Interviewer: The starting design is an antibody Fv against a MoaD/ThiS family protein from Methanothrix sp.

The target is: MRIRLRSFGSLRRYLGRDLMIEIDEGSLLRDVLLSLPEHERLLDGLKIRDDIYVLVNGRSVSDINTALNDGDEISIVPAIIGG

The Fv is: VH: QVQLQQSGPGLVKPSGTLSLTCAVSGASVSDEAVWSWVRQSPGRGLEWIGGILFSERTSYSPSLKSRVTMSVDQPKNQFSLHLTSVTAADTAVYYCARTGNGFAYWGQGTLVTVSS VL: DIQLTQSPSSLSVSVGDRVTITCRASQAIRKLLAWYQQKPGKAPKLLLYAASNLASGVPSRFSGSGSGTDFTLTISSLQPEDFATYYCQHGILTTFFGGGTKVEIK

A model of the two together, with the target as the first chain:
């Protein structure tokens, strides 16, 4: 299946702006995240870091074991600190 | 200070198009933020309409998706809402807002009435 | 979709009372929850973000707690200006609001 990965803000230096990823059917969000260079910028162990938002199709997700579907879009967003 | 100033007509005919603009001062629409529209009516409470992430990624409420568009005008430092095929159910106070950690900045609100 | 269920829907209280309002998410959302105060004819005002962080200019009598699915807004000693409706909210792009809790004078 094909997954779109979009990175925003300062994360683009490490992840690029926009990637198409081919992975096996039944893959999880963690399979994508752990495959990325410098994935420790996104994860603290098996948890998404508190300074990162991960969106699947625009919706915030907290569980890296979230199942993915063909054509899903993952957005990696730095947390936006108040004003 | 960041300020959001709304403009647009407060009266729209049934089947017409609701159009609102939010002018931003004290910040740029190109900032690393989310620019959102929210509405409120007595029967529905606060209802999210849609948002634009970092002036690039747009998402809409599923119930409105077929009738709604949002856009950014970077030269004018504005973002806009268009809702087509309106009915009495679309009568509400409409707010623009800027999201960071929560919705910290809100427009003044615009009551839009759908009536002949 | 995530549903946010606020309780109670309304309460009648006196100045000086400790007020507790809850918001329950239909699935785990970590700490990505905000609280708002709204008075009639005004836009909502952000009180708390990330479950427990006070927004700028918000009095310290307001506090928040919770992680996962269960969240609480507390007003330690209600003041006359605190009579309002309170909303919880989840998300940064796609967004969900609770149904509101009206805090009224007894």
């Amino acid at each position: 299946m094909r997954i779109r990965l979009r990175s925003f803000g300062s994360l683009r230096r490490y992840l690029g702006r926009d990637l198409m990823i081919e992975i096996d059917e039944g893959s999880l969000l963690r399979d994508v995240l752990l495959s990325l260079p410098e994935h420790e910028r996104l994860l603290d162990g098996l948890k998404i870091r508190d300074d990162i938002y991960v969106l699947v199709n625009g919706r915030s997700v907290s569980d890296i074991n979230t199942a993915l579907n063909d054509g899903d879009e993952i957005s990696i967003v730095p947390a936006i600190i108040g004003g | 200070q960041v300020q959001l100033q709304q403009s647009g007509p407060g009266l729209v005919k049934p089947s017409g198009t609701l159009s609102l603009t939010c002018a931003v001062s004290g910040a740029s629409v190109s900032d690393e933020a989310v620019w959102s529209w929210v509405r409120q009516s007595p029967g529905r409470g606060l209802e999210w309409i849609g948002g634009i992430l970092f002036s690039e990624r747009t998402s809409y409420s599923p119930s409105l998706k077929s009738r709604v568009t949002m856009s950014v005008d970077q030269p004018k430092n504005q973002f806009s809402l268009h809702l087509t095929s309106v009915t009495a159910a679309d009568t509400a106070v409409y707010y623009c807002a800027r999201t960071g950690n929560g919705f910290a900045y809100w427009g003044q609100g615009t009551l839009v009435t759908v009536s002949s | 979709d995530i549903q946010l269920t606020q309780s109670p829907s309304s309460l009648s209280v006196s100045v000086g009372d400790r007020v507790t309002i809850t918001c329950r998410a239909s699935q785990a959302i970590r700490k990505l929850l905000a609280w708002y105060q709204q008075k009639p004819g005004k836009a909502p005002k952000l009180l708390l973000y990330a479950a427990s962080n006070l927004a700028s200019g918000v009095p310290s009598r307001f506090s928040g707690s919770g992680s996962g699915t269960d969240f609480t807004l507390t007003i330690s000693s209600l003041q006359p200006e605190d009579f309002a409706t309170y909303y919880c909210q989840h998300g940064i792009l796609t967004t969900f609001f609770g149904g509101g809790t009206k805090v009224e004078i007894k």

How does it sit?

Designer: All structures and outcomes here are computed predictions, untested by experiment. Numbering is sequential along each chain; binder residues carry VH or VL, and unlabelled residues are the target's.

VH Leu53 and VH Phe54 cover the target's Phe8 and Val77, while VH Glu56 pairs with Arg12 and Arg17. VH Asn101 hydrogen-bonds to Tyr53 and to the backbone of Ile80 in the target's tail. VL Ile92 and VL Leu93 meet Leu55, and VL Thr94 bonds to the Gly58 backbone.

Interviewer: What happens with VH Arg57→Gln and VL Leu32→Glu?

Designer: The arginine touches Phe8 and forms a salt bridge with Glu73, but lies near Arg6; the leucine rests on Tyr53. Predicted binding is improved, and this becomes the parent. VH Gln57 hydrogen-bonds to Glu73 and Ser75, and VL Glu32 stays against Tyr53. Less charge repulsion may help, though neither mutation is isolated.

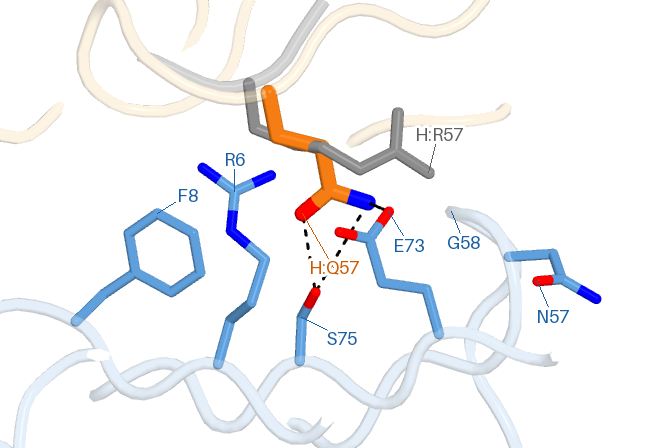
VH Arg57→Gln near target Arg6, Glu73 and Ser75, with the old side chain gray, the new orange and target residues blue. Each close-up shows one of several predicted models, with close polar atoms joined by dashes; the description keeps to bonds found in a majority of the models.

Interviewer: And VL Gly91→Tyr with VL Leu93→Arg?

Designer: The glycine grazes Ser60, and the leucine contacts Leu55. Predicted binding is sharply reduced, with no reliable placement of the Fv. Crowding or a charge beside Leu55 could be responsible.

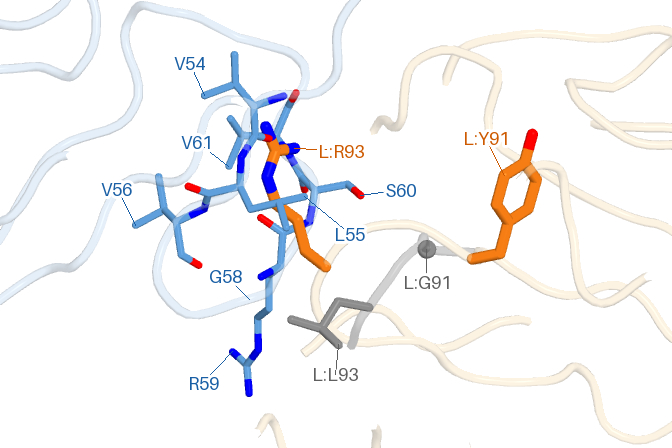
VL Gly91→Tyr and VL Leu93→Arg overlaid on the parent's pose, near target Leu55 and Ser60.

Interviewer: What about VH Ala104→Pro with VL Leu93→Phe?

Designer: The alanine has no consistent contact; the leucine meets Leu55. This is expected to be a much weaker binder. VL Phe93 reaches Leu55 and Gly58, but VH Leu53 loses Val77. Proline might distort CDR-H3.

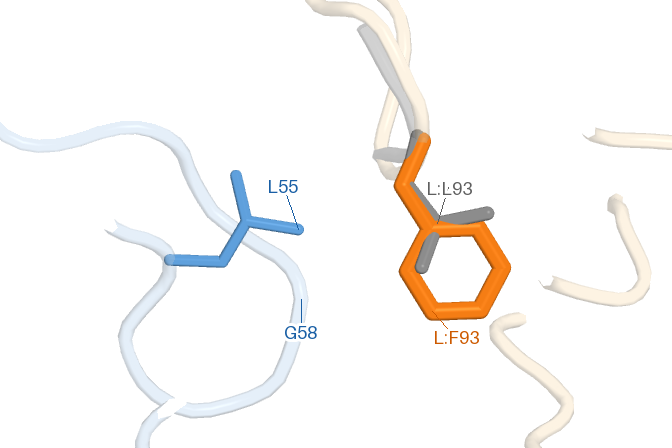
VL Leu93→Phe beside target Leu55 and Gly58.

Interviewer: VH Glu32→Asp and VH Phe54→Tyr?

Designer: The glutamate skims Gly9 and Ile80, while the phenylalanine covers Phe8, Val77 and Ile80. Predicted binding is greatly reduced, and the pose is uncertain. A hydroxyl may suit that nonpolar patch poorly, though the shorter acid could also matter.

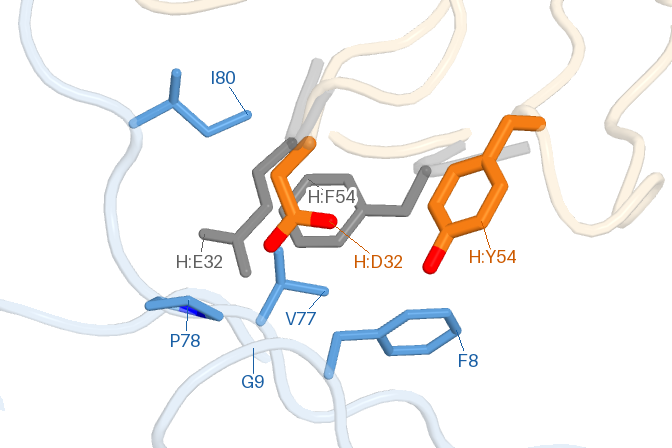
VH Glu32→Asp and VH Phe54→Tyr overlaid on the parent's pose, near target Phe8, Gly9 and Ile80.

Interviewer: How does VH Glu32→Arg fare with VL Ile29→Leu?

Designer: The glutamate brushes Gly9 and Ile80, the isoleucine Ser62. The variant is expected to be a far weaker binder. No dependable pose emerges, and such light contacts don't explain why.

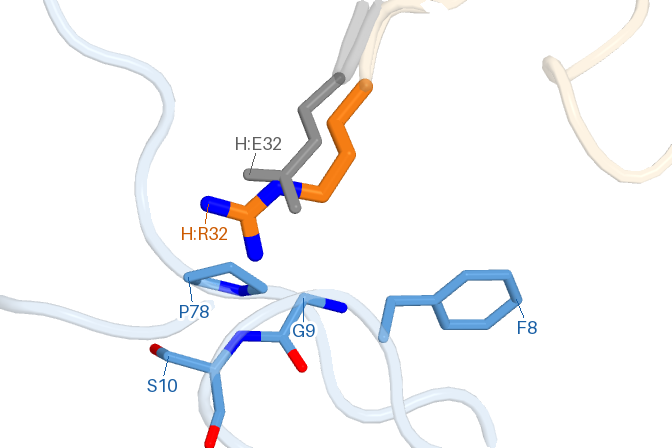
VH Glu32→Arg overlaid on the parent's pose, near target Phe8 and Gly9.

Interviewer: And VH Arg98→Met with VL Leu93→Ile?

Designer: The arginine just reaches Gly83; the leucine lies against Leu55. Predicted binding is heavily reduced. VL Ile93 keeps Leu55 and VH Met98 has no lasting contact, which leaves the size of the drop unexplained.

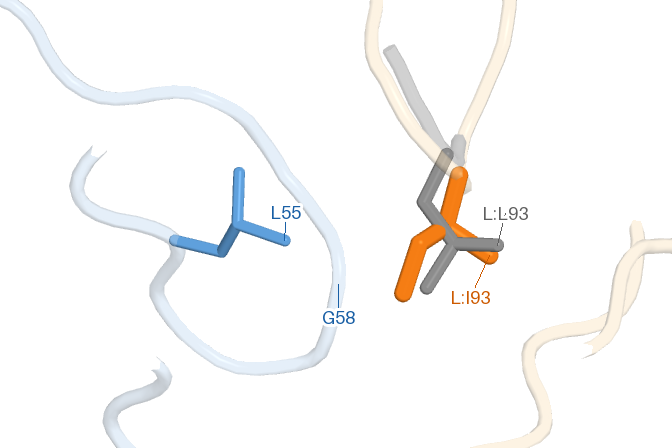
VL Leu93→Ile beside target Leu55 and Gly58.

Interviewer: What do VH Asn101→Gln and VL Glu32→Leu do?

Designer: The asparagine bonds to Tyr53 and the Ile80 backbone, and the glutamate leans on Tyr53. Predicted binding is reduced. VL Leu32 still meets Tyr53, but VH Gln101 loses those hydrogen bonds, perhaps because its amide reaches too far.

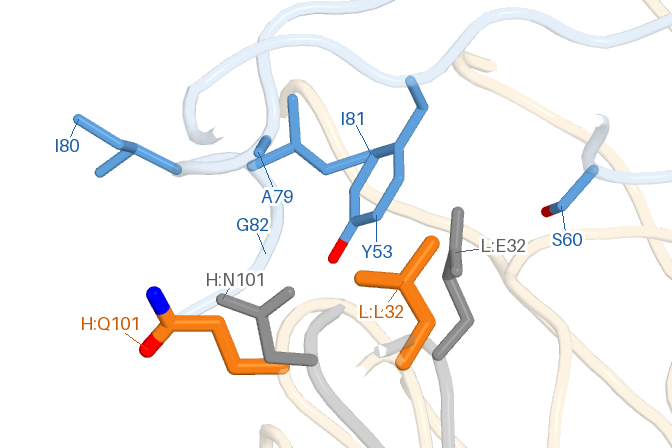
VH Asn101→Gln and VL Glu32→Leu near target Tyr53 and Ile80.

Interviewer: VH Leu53→Ser with VH Gly100→Ser?

Designer: The leucine covers Phe8 and Val77; the glycine grazes Ile80. A much weaker binder is expected, with no settled pose. Serine may leave the hydrophobic patch uncovered, or replacing glycine may strain CDR-H3.

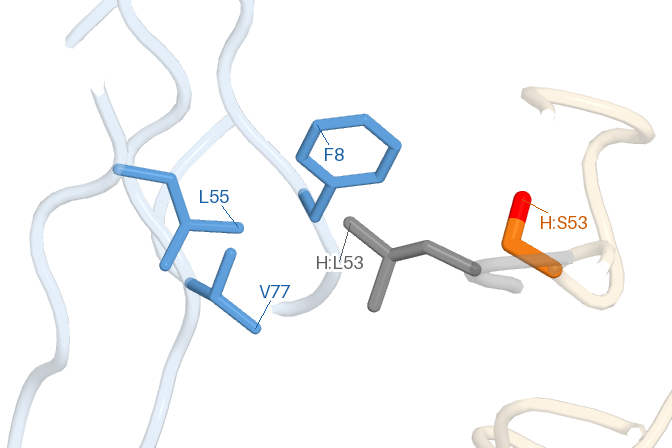
VH Leu53→Ser overlaid on the parent's pose, near target Phe8 and Val77.

Interviewer: What about VH Arg98→Lys with VL Leu93→Phe?

Designer: The arginine brushes Gly83, and the leucine contacts Leu55. Predicted binding is essentially unchanged, so the parent stays. VH Lys98 makes no regular contact, while VL Phe93 touches Leu55 and Gly58. Phenylalanine seems tolerable, which points to VH Pro104 as the earlier problem.

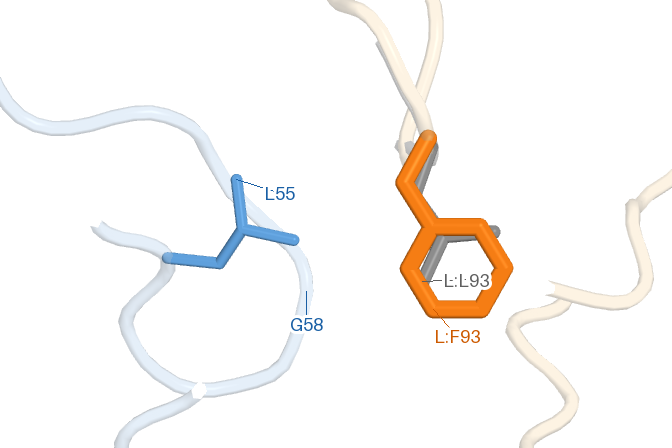
VL Leu93→Phe with target Leu55 and Gly58.

Interviewer: And VH Asn101→Trp with VH Gly102→Asn?

Designer: The asparagine bonds to Tyr53 and Ile80; the glycine has no stable contact. This is expected to be a stronger binder and becomes the parent. VH Trp101 spreads over Tyr53 and Ala79 through Ile81. VH Asn102 touches Ile81 and bonds to the Gly82 backbone, and VH Phe103 also settles against the tail. That broader grip probably helps.

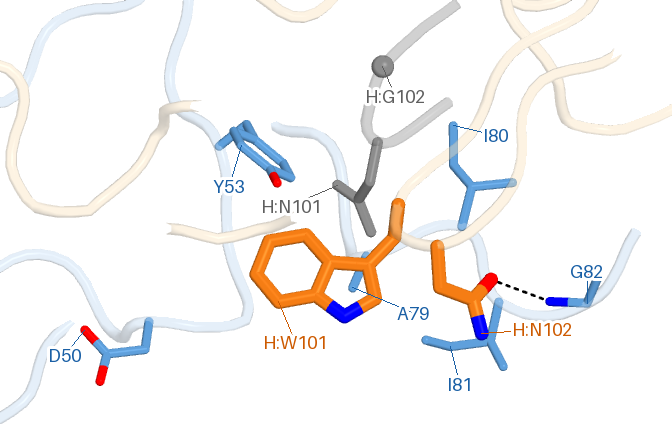
VH Asn101→Trp and VH Gly102→Asn near target Tyr53 and Ala79 through Gly82.

Interviewer: VH Phe54→Ile and VL Gly91→Leu?

Designer: The ring sits against Phe8 and Ile80, and the glycine skims Ser60. Predicted binding is severely reduced, leaving the placement uncertain. Lost aromatic packing and added bulk are both plausible causes.

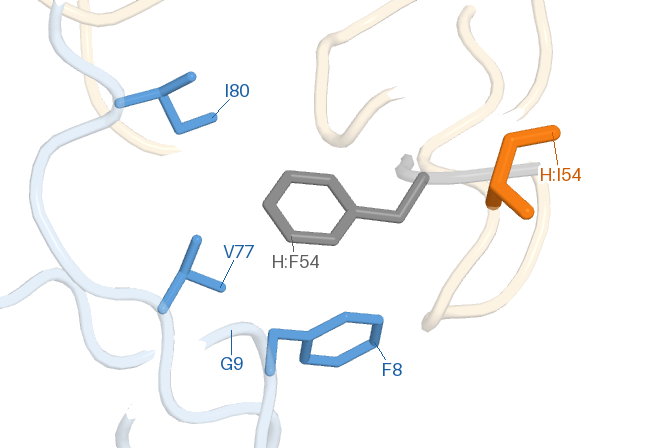
VH Phe54→Ile overlaid on the parent's pose, near target Phe8 and Ile80.

Interviewer: How about VH Phe54→Glu with VH Trp101→His?

Designer: The phenylalanine contacts Phe8 and Ile80, the tryptophan Tyr53 and the tail. This is expected to be a far weaker binder, without a trustworthy pose. Both mutations remove hydrophobic surface, a likely cost.

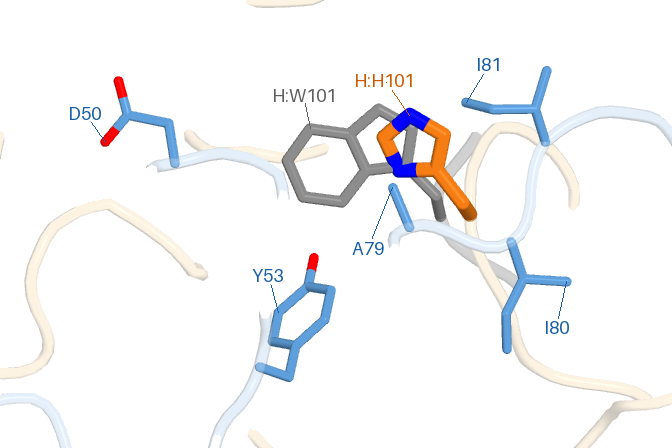
VH Trp101→His overlaid on the parent's pose, near target Tyr53 and Ile80.

Interviewer: And VH Glu56→Arg with VH Tyr105→Phe?

Designer: In this parent, the glutamate pairs with Arg6 and Arg12 and touches Phe8; the tyrosine meets Gly83. Predicted binding is reduced. Neither replacement holds a contact, and the target's arginines probably repel the new positive charge.

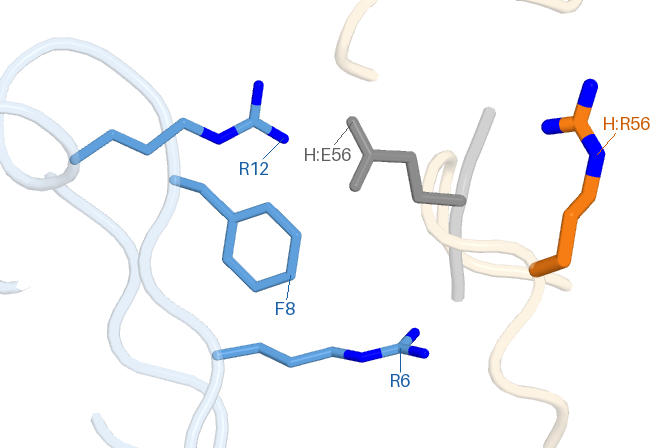
VH Glu56→Arg near target Arg6, Phe8 and Arg12.

Interviewer: What comes of VL Glu32→Asp and VL Ile92→Leu?

Designer: The glutamate touches Tyr53 and bonds to Ser60; the isoleucine spans Tyr53, Leu55 and Val77. Predicted binding is about the same, and the parent is kept. VL Asp32 makes only glancing contact. VL Leu92 loses Leu55 but gains a backbone bond to Ser60, which may compensate.

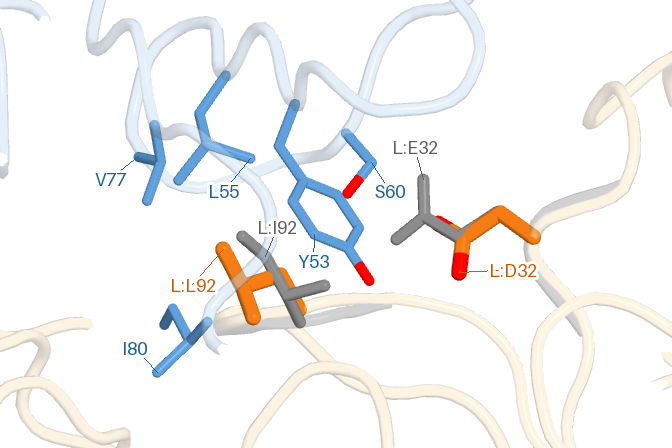
VL Glu32→Asp and VL Ile92→Leu near target Tyr53, Leu55 and Ser60.

Interviewer: VH Gln57→Asn with VH Gly100→Leu?

Designer: The glutamine bonds to Ser75, and the glycine brushes Ile80. A weaker binder is expected. VH Asn57 keeps Ser75 and adds Arg6, but VH Leu100 finds no steady partner and VH Trp101 loses its backbone bond to Ile80. Leucine may be shifting the loop.

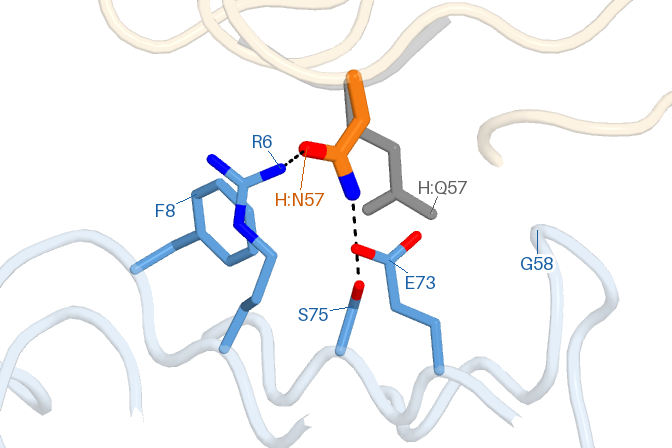
VH Gln57→Asn near target Arg6 and Ser75.

Interviewer: What about VH Thr58→Ile with VH Trp101→Asn?

Designer: The threonine has no persistent contact; the tryptophan covers Tyr53 and the tail. Predicted binding is improved, making this the parent. VH Asn101 regains its side-chain bonds to Tyr53 and the Ile80 backbone, while VH Ile58 stays out of the interface. Those bonds may outweigh tryptophan's bulk, though isoleucine could contribute indirectly.

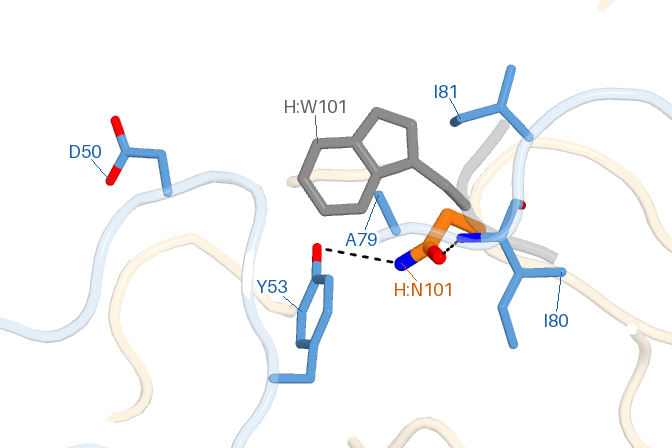
VH Trp101→Asn near target Tyr53, Ala79 and Ile80.

Interviewer: And VH Leu53→Tyr with VH Glu56→Asp?

Designer: Both old residues touch Phe8; the leucine also meets Val77, and the glutamate Arg12 and Arg17. Predicted binding is greatly reduced. VH Asp56 keeps the salt bridges, but VH Tyr53 loses its hold, and VL bonds to Ile48 and Ser62 disappear. The larger ring may displace the Fv.

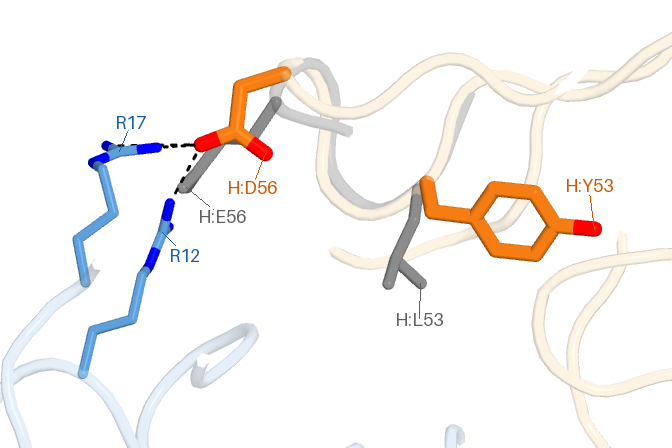
VH Leu53→Tyr and VH Glu56→Asp near target Arg12 and Arg17, with the parent overlaid on the new pose.

Interviewer: VH Phe54→Gly with VL Leu93→Ile?

Designer: The phenylalanine rests on Phe8 and Ile80, the leucine on Leu55. This is expected to be a much weaker binder. VL Ile93 touches Leu55 and Gly58, but VH Gly54 holds nothing, and the bond between the VH Asn101 and Ile80 backbones goes. Losing the ring probably hurts, although both variants with VL Ile93 fare badly.

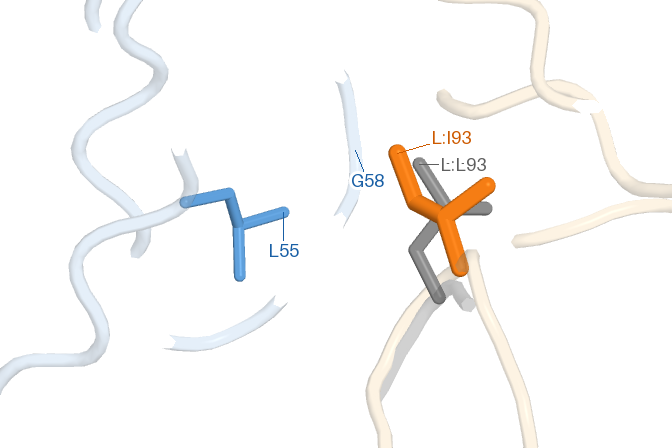
VL Leu93→Ile with target Leu55 and Gly58.

Interviewer: Which design is best overall?

Designer: The one carrying VH Arg57→Gln, VH Thr58→Ile, VH Gly102→Asn and VL Leu32→Glu. Its predicted binding is greatly improved over the start, and its interface is modelled with confidence.

Its sequence is: VH: QVQLQQSGPGLVKPSGTLSLTCAVSGASVSDEAVWSWVRQSPGRGLEWIGGILFSEQISYSPSLKSRVTMSVDQPKNQFSLHLTSVTAADTAVYYCARTGNNFAYWGQGTLVTVSS VL: DIQLTQSPSSLSVSVGDRVTITCRASQAIRKELAWYQQKPGKAPKLLLYAASNLASGVPSRFSGSGSGTDFTLTISSLQPEDFATYYCQHGILTTFFGGGTKVEIK

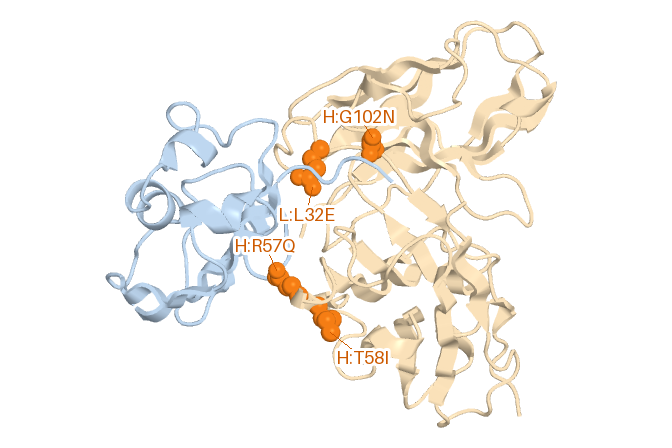
The final complex, with the target pale blue, the binder pale orange and side chains that differ from the start as orange spheres.

Interviewer: What does this target want from a binder?

Designer: The predictions favor hydrophobic cover for Phe8, Val77 and Ile80 from VH Leu53 and VH Phe54, with VL Ile92 and VL Leu93 over Leu55. Beside that patch, they favor acidic VH Glu56 facing the target's arginines, neutral VH Gln57 bonding to Ser75, and VL Glu32 reaching Ser60. The tail suits short amides at VH Asn101 and VH Asn102 that bond to its backbone, backed by the VH Phe103 ring.

They disfavor positive charge at VH positions 56 and 57, and variants replacing VH Glu32, VH Leu53, VH Phe54, VH Gly100 or VL Gly91. Because the mutations come in pairs, each single-position preference remains an inference.